An antibody interface on a helical face of 4a-hydroxytetrahydrobiopterin dehydratase

An exposed valine, a helical turn away from a pair of lysines, marks the site considered here on 4a-hydroxytetrahydrobiopterin dehydratase from Aliicoccus persicus. The binder is an antibody Fv, with its heavy and light chains each numbered sequentially. All structures and binding outcomes are computed, and none has been checked by experiment.

The target sequence is: MSVMEQVKKLEDKDWVLKNDDLIVKKFTFENHLDGANFAKKVSVYAEAVIHHPEIRIGYKEVTVGWRTYSEDGLTEKDVAGAKATDRLFKVMF

The starting design is: VH: EVQLVESGGGLVQPGGSLRLSCAASGFTLINYLIHWVRQAPGKGLEWVASILEFIDFTYYADSVKGRFTISADTSKNTAYLQMNSLRAEDTAVYYCARAKQKYTSAYGFAYWGQGTLVTVSS VL: DIQMTQSPSSLSASVGDRVTITCRASQSINNYLAWYQQKPGKAPKLLIYSASSLQSGVPSRFSGSRSGTDFTLTISSLQPEDFATYYCQQLGNLGLTFGEGTKVEIK

The predicted pose of the binder on its target:
């Protein structure tokens, strides 16, 4: 299954494709600290796999964006990152 | 002082099972990547599996996927390697190792146990 | 999967010699490369991380360098305690692959 076919499956999980090179999802929380703790767990995954997302922490929401700067498009690492992000959210909440 | 002590090695027949333990002291296991690395007699080092308990992350070498399970018990500060369907080629000294820094292995495996021997023979 | 091609597989050298060991990664691993020393019957010991950073307690005669996907461990003046097997390891991608090792023997 190609990377783009996998991205289409991620769109069913509310991931949004931007400019063919970034997938982004917003997560919402009952309190601000839950969002901060979630962002930390996503960052720990990023350190473990040596592939880092863009993370924005807003009031009771976190936006996570995956892309591969060294490639002109999305890679398997971005798909894996998105899946891991969803799994972390599901486990924590 | 950081220490890692492996145990549970021994002689086992092909198709058998064995569980290795890696008892950690001097640090809290949950925050570090812990690895199993094996070395067959007279051969080089082979990475086997990794765990980061903080995020329920596990990863396996293709040669052991589906047969081996890495796990941890944070209340005992101990990691485990459950080895099933053992084969002669699994014969090796098994080391556990800890990453240099929290949450990543990018800076090498700074701490190692002394290893435990697993012999799989018919 | 990233393959690590380590050379030579063995070498003979005398005390005082400059020794050079190389590893090549099959694809980019940035500078996430470690070097280990292993003596018979002992666990490996971390020497170099991040391609060129010296681990605490390791003598300054050990050094590492990178050129693209080519990595080099150098021992500037070999000492009797340096006769051992050396391994590189890539840490830039999952799989955490080791090189096949280089045995450094006394001439």
């Amino acid at each position: 299954m190609s990377v783009m076919e996998q991205v289409k499956k991620l769109e069913d999980k509310d991931w949004v494709l931007k400019n063919d090179d970034l997938i982004v999802k917003k997560f919402t929380f009952e309190n601000h600290l839950d969002g901060a703790n979630f962002a930390k767990k996503v960052s720990v995954y990023a350190e473990a796999v040596i592939h880092h997302p863009e993370i924005r922490i807003g009031y009771k929401e976190v936006t996570v964006g995956w892309r591969t700067y060294s490639e002109d498009g999305l890679t398997e690492k971005d798909v894996a990152g998105a899946k891991a992000t969803d799994r972390l959210f599901k486990v924590m909440f | 002082e950081v220490q890692l002590v492996e145990s549970g090695g021994g002689l086992v027949q092909p198709g058998g099972s064995l569980r290795l333990s890696c008892a950690a002291s001097g640090f809290t296991l949950i925050n570090y990547l812990i690895h199993w690395v094996r070395q067959a007699p007279g051969k080089g080092l082979e990475w086997v599996a990794s765990i980061l308990e903080f995020i329920d992350f596990t990863y396996y070498a293709d040669s052991v996927k589906g047969r081996f399970t890495i796990s941890a018990d944070t209340s005992k500060n101990t990691a485990y390697l459950q080895m099933n369907s053992l084969r002669a080629e699994d014969t090796a000294v098994y080391y556990c190792a800890r990453a240099k820094q929290k949450y990543t292995s990018a800076y090498g495996f700074a701490y190692w146990g002394q290893g435990t021997l697993v012999t799989v023979s018919s | 999967d990233i393959q690590m091609t380590q050379s030579p597989s063995s070498l003979s050298a005398s005390v005082g010699d400059r020794v050079t060991i190389t590893c090549r990664a099959s694809q980019s691993i940035n500078n996430y490369l470690a070097w280990y020393q292993q003596k018979p019957g002992k666990a490996p010991k971390l020497l170099i991380y991040s391609a060129s950073s010296l681990q605490s307690g390791v003598p300054s005669r050990f050094s590492g360098s990178r050129s693209g996907t080519d990595f080099t461990l150098t021992i500037s003046s070999l000492q009797p305690e340096d006769f051992a097997t050396y391994y590189c390891q890539q840490l830039g991608n999952l799989g955490l692959t080791f090189g096949e090792g280089t045995k450094v023997e006394i001439k």

The valine is target V44. In the starting model, heavy F54, I55 and F57 of CDR-H2 cover its helix between K40 and V49, with I55 also reaching target L88. Heavy Y103 and T104 of CDR-H3 hydrogen bond to the target backbone at A48 and E47, respectively. Heavy L33 rests on target A48, light Y32 on I50 and light L94 on V49. Each step modifies the baseline, meaning the best design so far.

The first step, heavy Q101→E, is predicted to leave the binder holding the target about as tightly as before. Neither side chain at this CDR-H3 position keeps a contact with the target, which may explain why the added charge matters little. Q101 stays.

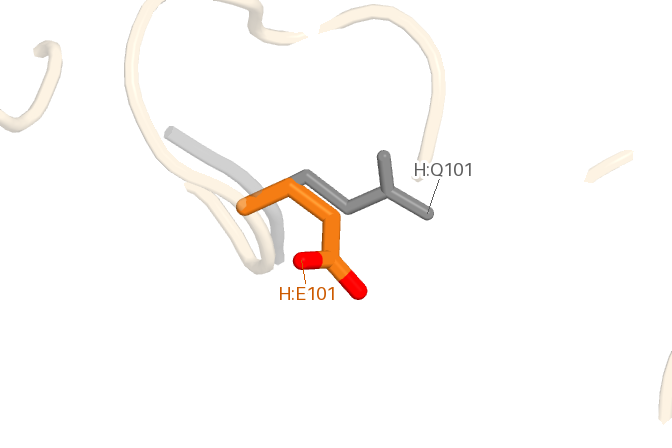
Heavy Q101→E is shown with the old side chain gray and the new one orange; target residues, blue in close-ups, are too distant to appear here. These views use one predicted model apiece and draw its polar contacts as dashes; some don't hold up in repeat predictions, and the text doesn't count them.

Heavy L52→W, compared with the baseline, produces far looser predicted binding. This CDR-H2 leucine only grazes target V44 and A48, and the tryptophan variant cannot be placed reliably on the target. The space probably cannot take a large double ring, and leucine is retained.

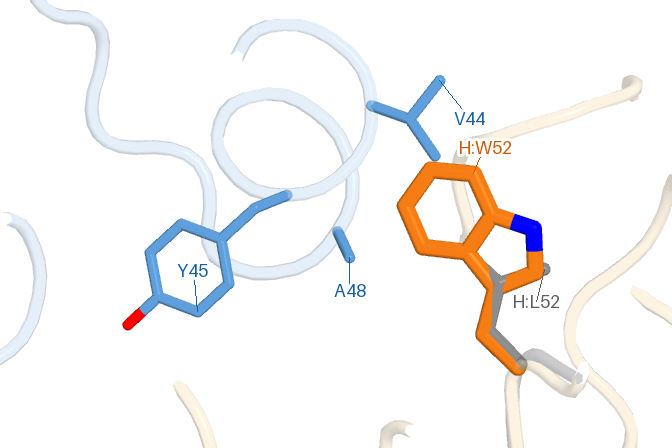
Heavy L52→W is overlaid on the earlier pose beside target V44, Y45 and A48.

Heavy F57→R is expected to be highly detrimental to binding. Phenylalanine lies against target Y45 and V49, whereas arginine yields no dependable model of the complex. A charged group plausibly suits this hydrophobic patch poorly, and the change is dropped.

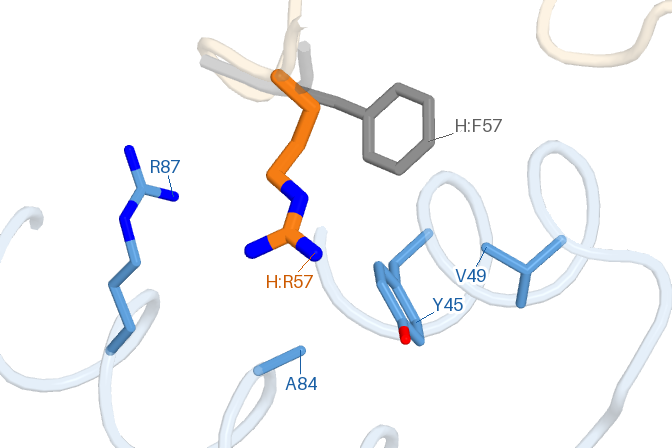
Heavy F57→R appears with target Y45, V49, A84 and R87.

With heavy F54→Q, the binder is predicted to stick much as before. Glutamine gives up the ring's packing against target K40, K41 and V44 but preserves the backbone hydrogen bond to K41. The ring thus seems dispensable in this setting, although the baseline keeps F54.

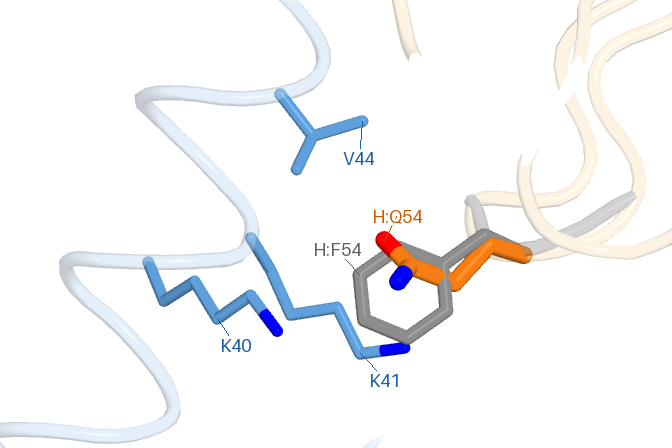
Heavy F54→Q is shown beside target K40, K41 and V44.

Heavy Y103→W produces tighter computed binding than the baseline. Tryptophan retains the contact with target V44 and the backbone-to-backbone hydrogen bond with A48, and adds packing against E47. Its broader ring probably covers the nonpolar stem of that glutamate. W103 is carried forward.

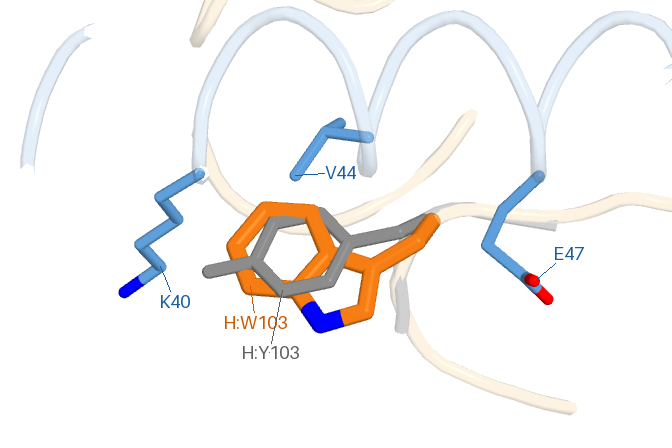
Heavy Y103→W appears with target K40, V44 and E47.

The combination of heavy F54→Y and D56→L with light N93→H and L94→F is predicted to benefit binding. Heavy Y54 keeps the packing on target K41 and V44 and the backbone bond to K41, though not the K40 contact. Heavy position 56 exchanges a backbone hydrogen bond to target R87 for hydrophobic contact with V91. In CDR-L3, light H93 still hydrogen bonds to target K77, and light F94 still meets V49. No single change can be credited, and all four enter the baseline.

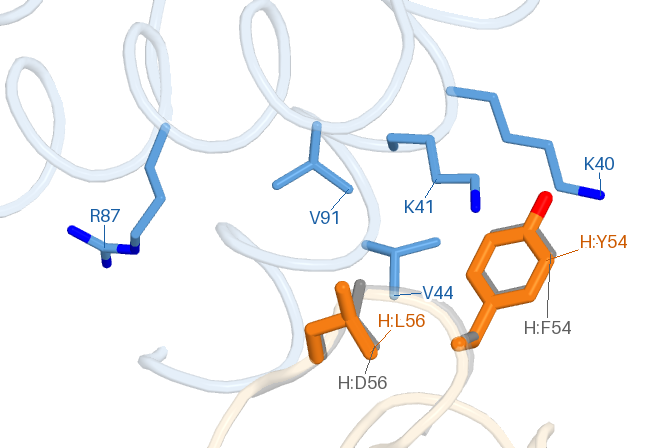
Heavy F54→Y and D56→L are shown with target K40, K41, V44, R87 and V91.

Together, heavy I55→F, L56→F, T104→N and A106→G make the modelled binder stick far less tightly. In the baseline, I55 nestles among target K41, V44, Y45 and L88, while L56 touches target V91, T104 bonds to the backbone of target E47, and A106 meets target I50. The variant has no trustworthy placement and is discarded. Crowding at heavy position 55 is one possible cause, but the changes cannot be separated.

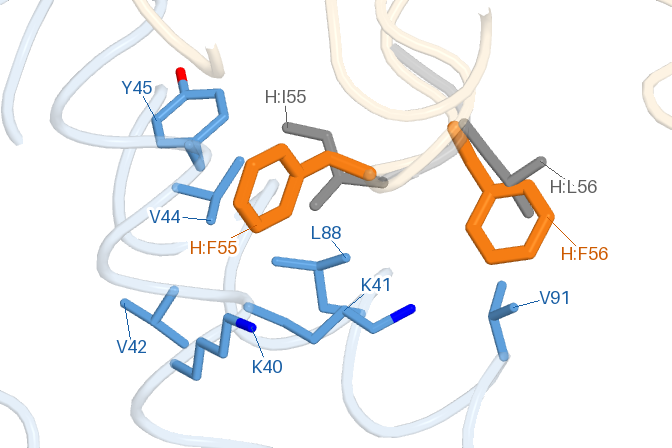
Heavy I55→F and L56→F are overlaid on the earlier pose near target K41, V44, Y45, L88 and V91.

Heavy Y54→L, set against the baseline, gives looser predicted binding. Leucine still lies on target K41 and V44, but the backbone hydrogen bond to K41 disappears. Since the tolerated glutamine keeps that bond, the side chain may matter partly through how it positions the loop. Y54 stays.

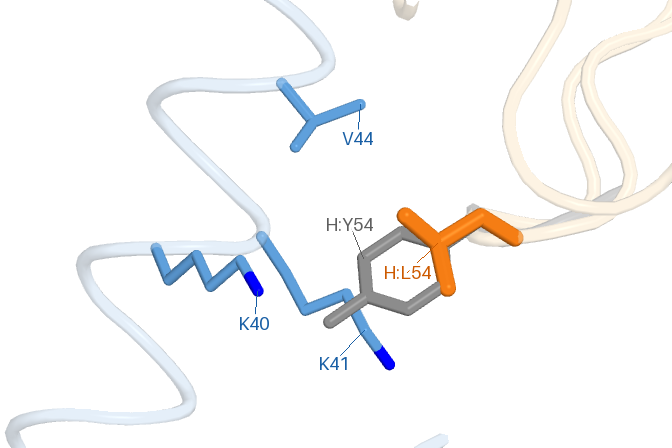
Heavy Y54→L appears beside target K40, K41 and V44.

Heavy W103→T is expected to harm binding severely. Threonine maintains the contact with target V44 and the backbone bond with A48 but no longer reaches E47. This agrees with the gain from tyrosine to tryptophan and suggests that broad coverage of the helix matters here. W103 is retained.

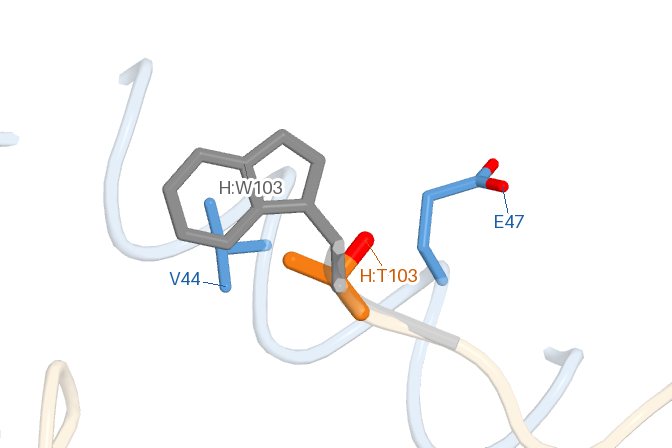
Heavy W103→T is shown with target V44 and E47.

Put simply, heavy I55→A makes the binder stick less tightly in the prediction. Alanine touches target V44 and Y45 but falls short of K41 and L88. Heavy L56 picks up the L88 contact, while heavy A106 loses target I50. The neighbouring leucine apparently cannot compensate for the missing bulk, and I55 stays.

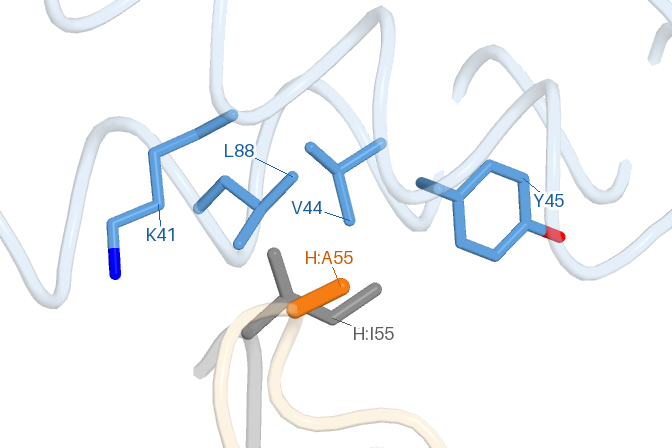
Heavy I55→A appears among target K41, V44, Y45 and L88.

Heavy F57→L, compared with the baseline, produces tighter predicted binding. Leucine keeps the contact with target Y45 and gives up V49, and light H93 loses its hydrogen bond to target K77. These losses do not explain the gain, though a smaller hydrophobic residue may let the loop settle differently. L57 joins the baseline, in which heavy Y54 now reaches target K40 and the backbones of heavy I55 and L56 bond to target R87.

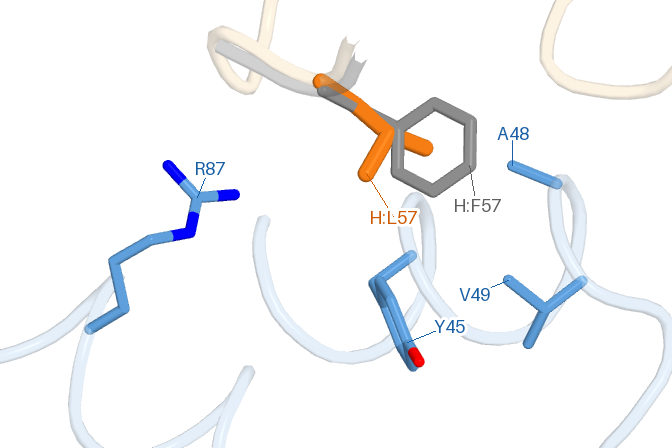
Heavy F57→L is shown with target Y45, A48, V49 and R87.

Heavy Y54→R is predicted to be strongly detrimental to binding. The backbone bond to target K41 survives, but packing against K40, K41 and V44 is lost. Glutamine sheds the same packing at little cost in an earlier baseline, so the likelier problem is positive charge beside the target lysines. The change is dropped.

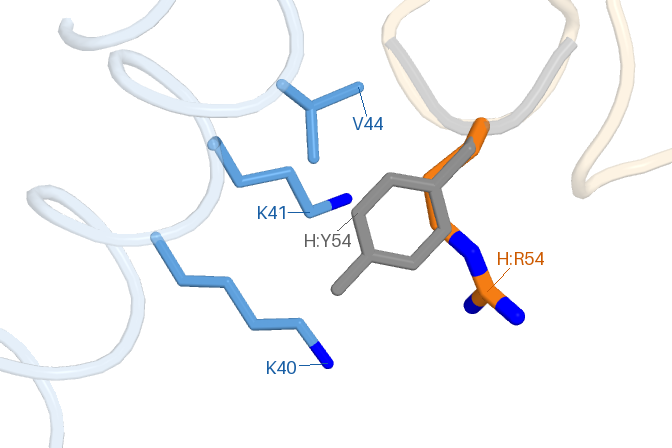
Heavy Y54→R appears beside target K40, K41 and V44.

Heavy L52→K, Y54→W and L57→N, together with light H93→I, make the binder hold far less tightly in the computation. Beforehand, heavy L52 skims target V44 and A48, heavy Y54 covers K40, K41 and V44, heavy L57 meets Y45, and light H93 just brushes K77. No reliable complex emerges afterwards. Charged or polar groups at heavy positions 52 and 57 may be costly to bury, but no change is isolated, and none is kept.

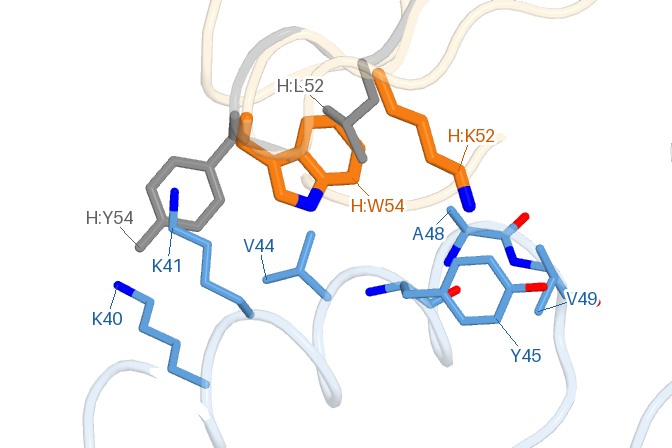
Heavy Y54→W and L52→K are overlaid on the earlier pose with target K40, K41, V44, Y45, A48 and V49.

Heavy I55→P produces much looser modelled binding than the baseline. Isoleucine contacts target K41, V44, Y45 and L88 and bonds through its backbone to R87, whereas the proline variant's position is uncertain. Proline restricts the backbone and may distort the loop as well as filling less space. I55 is retained.

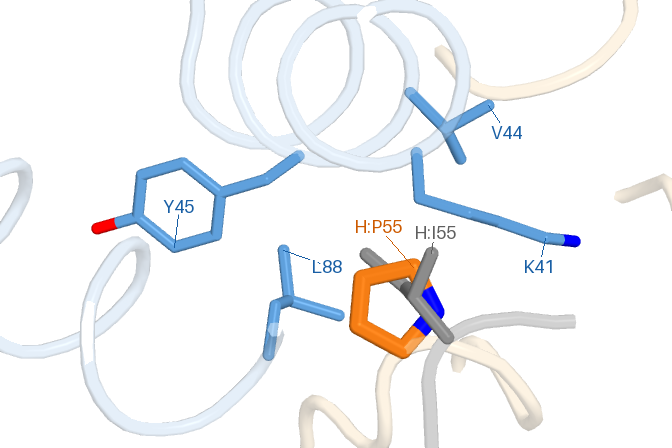
Heavy I55→P is shown among target K41, V44, Y45 and L88.

Light F94→Y is expected to be detrimental to binding. Phenylalanine rests on target V49, while tyrosine makes no lasting target contact. Its hydroxyl may favor water over this nonpolar surface, drawing the ring away. F94 stays.

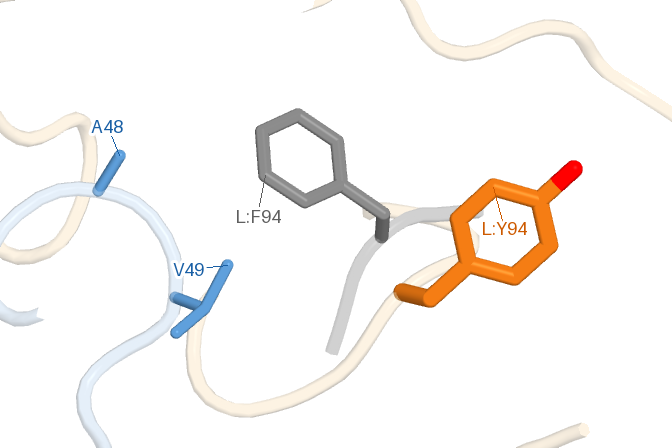
Light F94→Y appears with target A48 and V49.

Heavy Y54→L, now tried alongside heavy L57, makes the binder stick less tightly in the model. Packing on target K41 and V44 persists, but the K40 contact and the backbone bond to K41 are lost, and heavy W103 parts from target E47. Loss of the K41 bond in both backgrounds supports a role for it. The change is dropped.

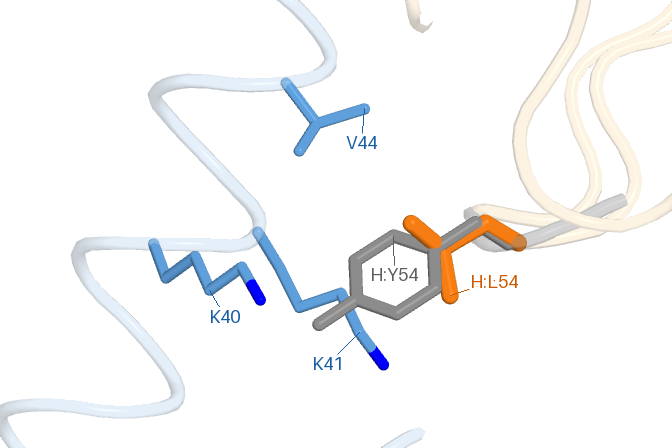
Heavy Y54→L is shown with target K40, K41 and V44.

Heavy Y54→H, compared with the baseline, yields looser predicted binding. Histidine keeps the backbone bond to target K41 and the packing on K41 and V44, and adds another hydrogen bond to K41, but loses K40. An exposed hydrogen bond competes with water and may not repay the reduced coverage. Y54 is retained.

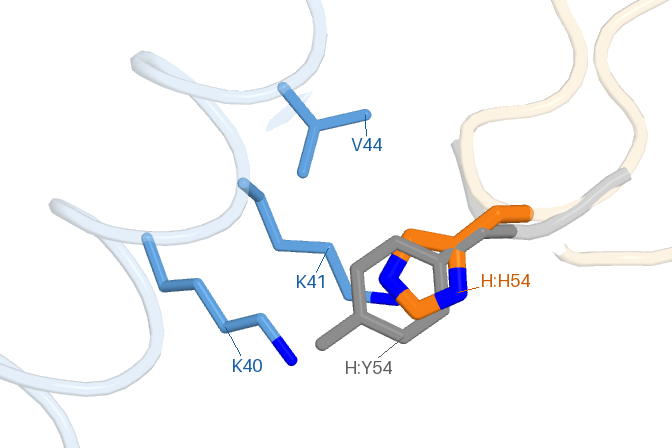
Heavy Y54→H appears beside target K40, K41 and V44.

The best design is therefore the baseline established by heavy F57→L. It carries heavy F54→Y, D56→L, F57→L and Y103→W with light N93→H and L94→F. Its interface is modelled with confidence, and its predicted binding is far better than that of the starting design.

Its sequence is: VH: EVQLVESGGGLVQPGGSLRLSCAASGFTLINYLIHWVRQAPGKGLEWVASILEYILLTYYADSVKGRFTISADTSKNTAYLQMNSLRAEDTAVYYCARAKQKWTSAYGFAYWGQGTLVTVSS VL: DIQMTQSPSSLSASVGDRVTITCRASQSINNYLAWYQQKPGKAPKLLIYSASSLQSGVPSRFSGSRSGTDFTLTISSLQPEDFATYYCQQLGHFGLTFGEGTKVEIK

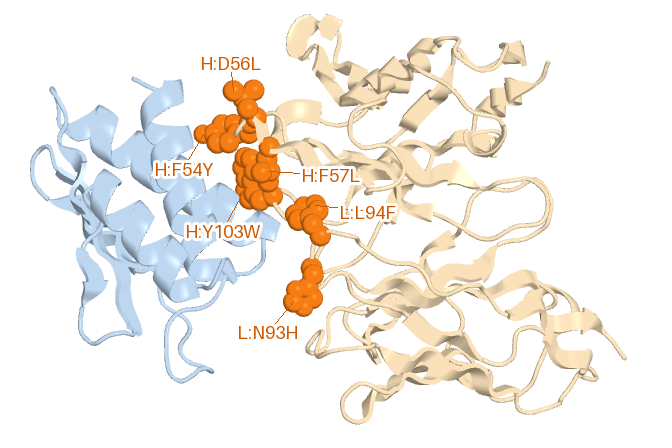
The final complex is shown with the target pale blue, the binder pale orange and the side chains that differ from the start as orange spheres.

The predictions favor a binder that covers the helix around target V44 with well-fitted, largely hydrophobic side chains from CDR-H2 and CDR-H3, supported by backbone-mediated hydrogen bonds with target K41, E47, A48 and R87. The clearest individual gains come from tryptophan at heavy 103, spanning target V44 and E47, and leucine at heavy 57, against target Y45. Heavy 55 favors isoleucine, which bridges to target L88. Heavy 54 is well served by tyrosine with its backbone bond to target K41 intact, although glutamine's parity with phenylalanine suggests that a ring is not essential. At light 94, phenylalanine is preferred to tyrosine against target V49.

The same predictions argue against arginine at heavy 54 or 57, leucine or histidine at heavy 54, tryptophan at heavy 52, proline at heavy 55, and small side chains at heavy 55 or 103. On this surface, fit appears to be a better guide than the addition of contacts alone.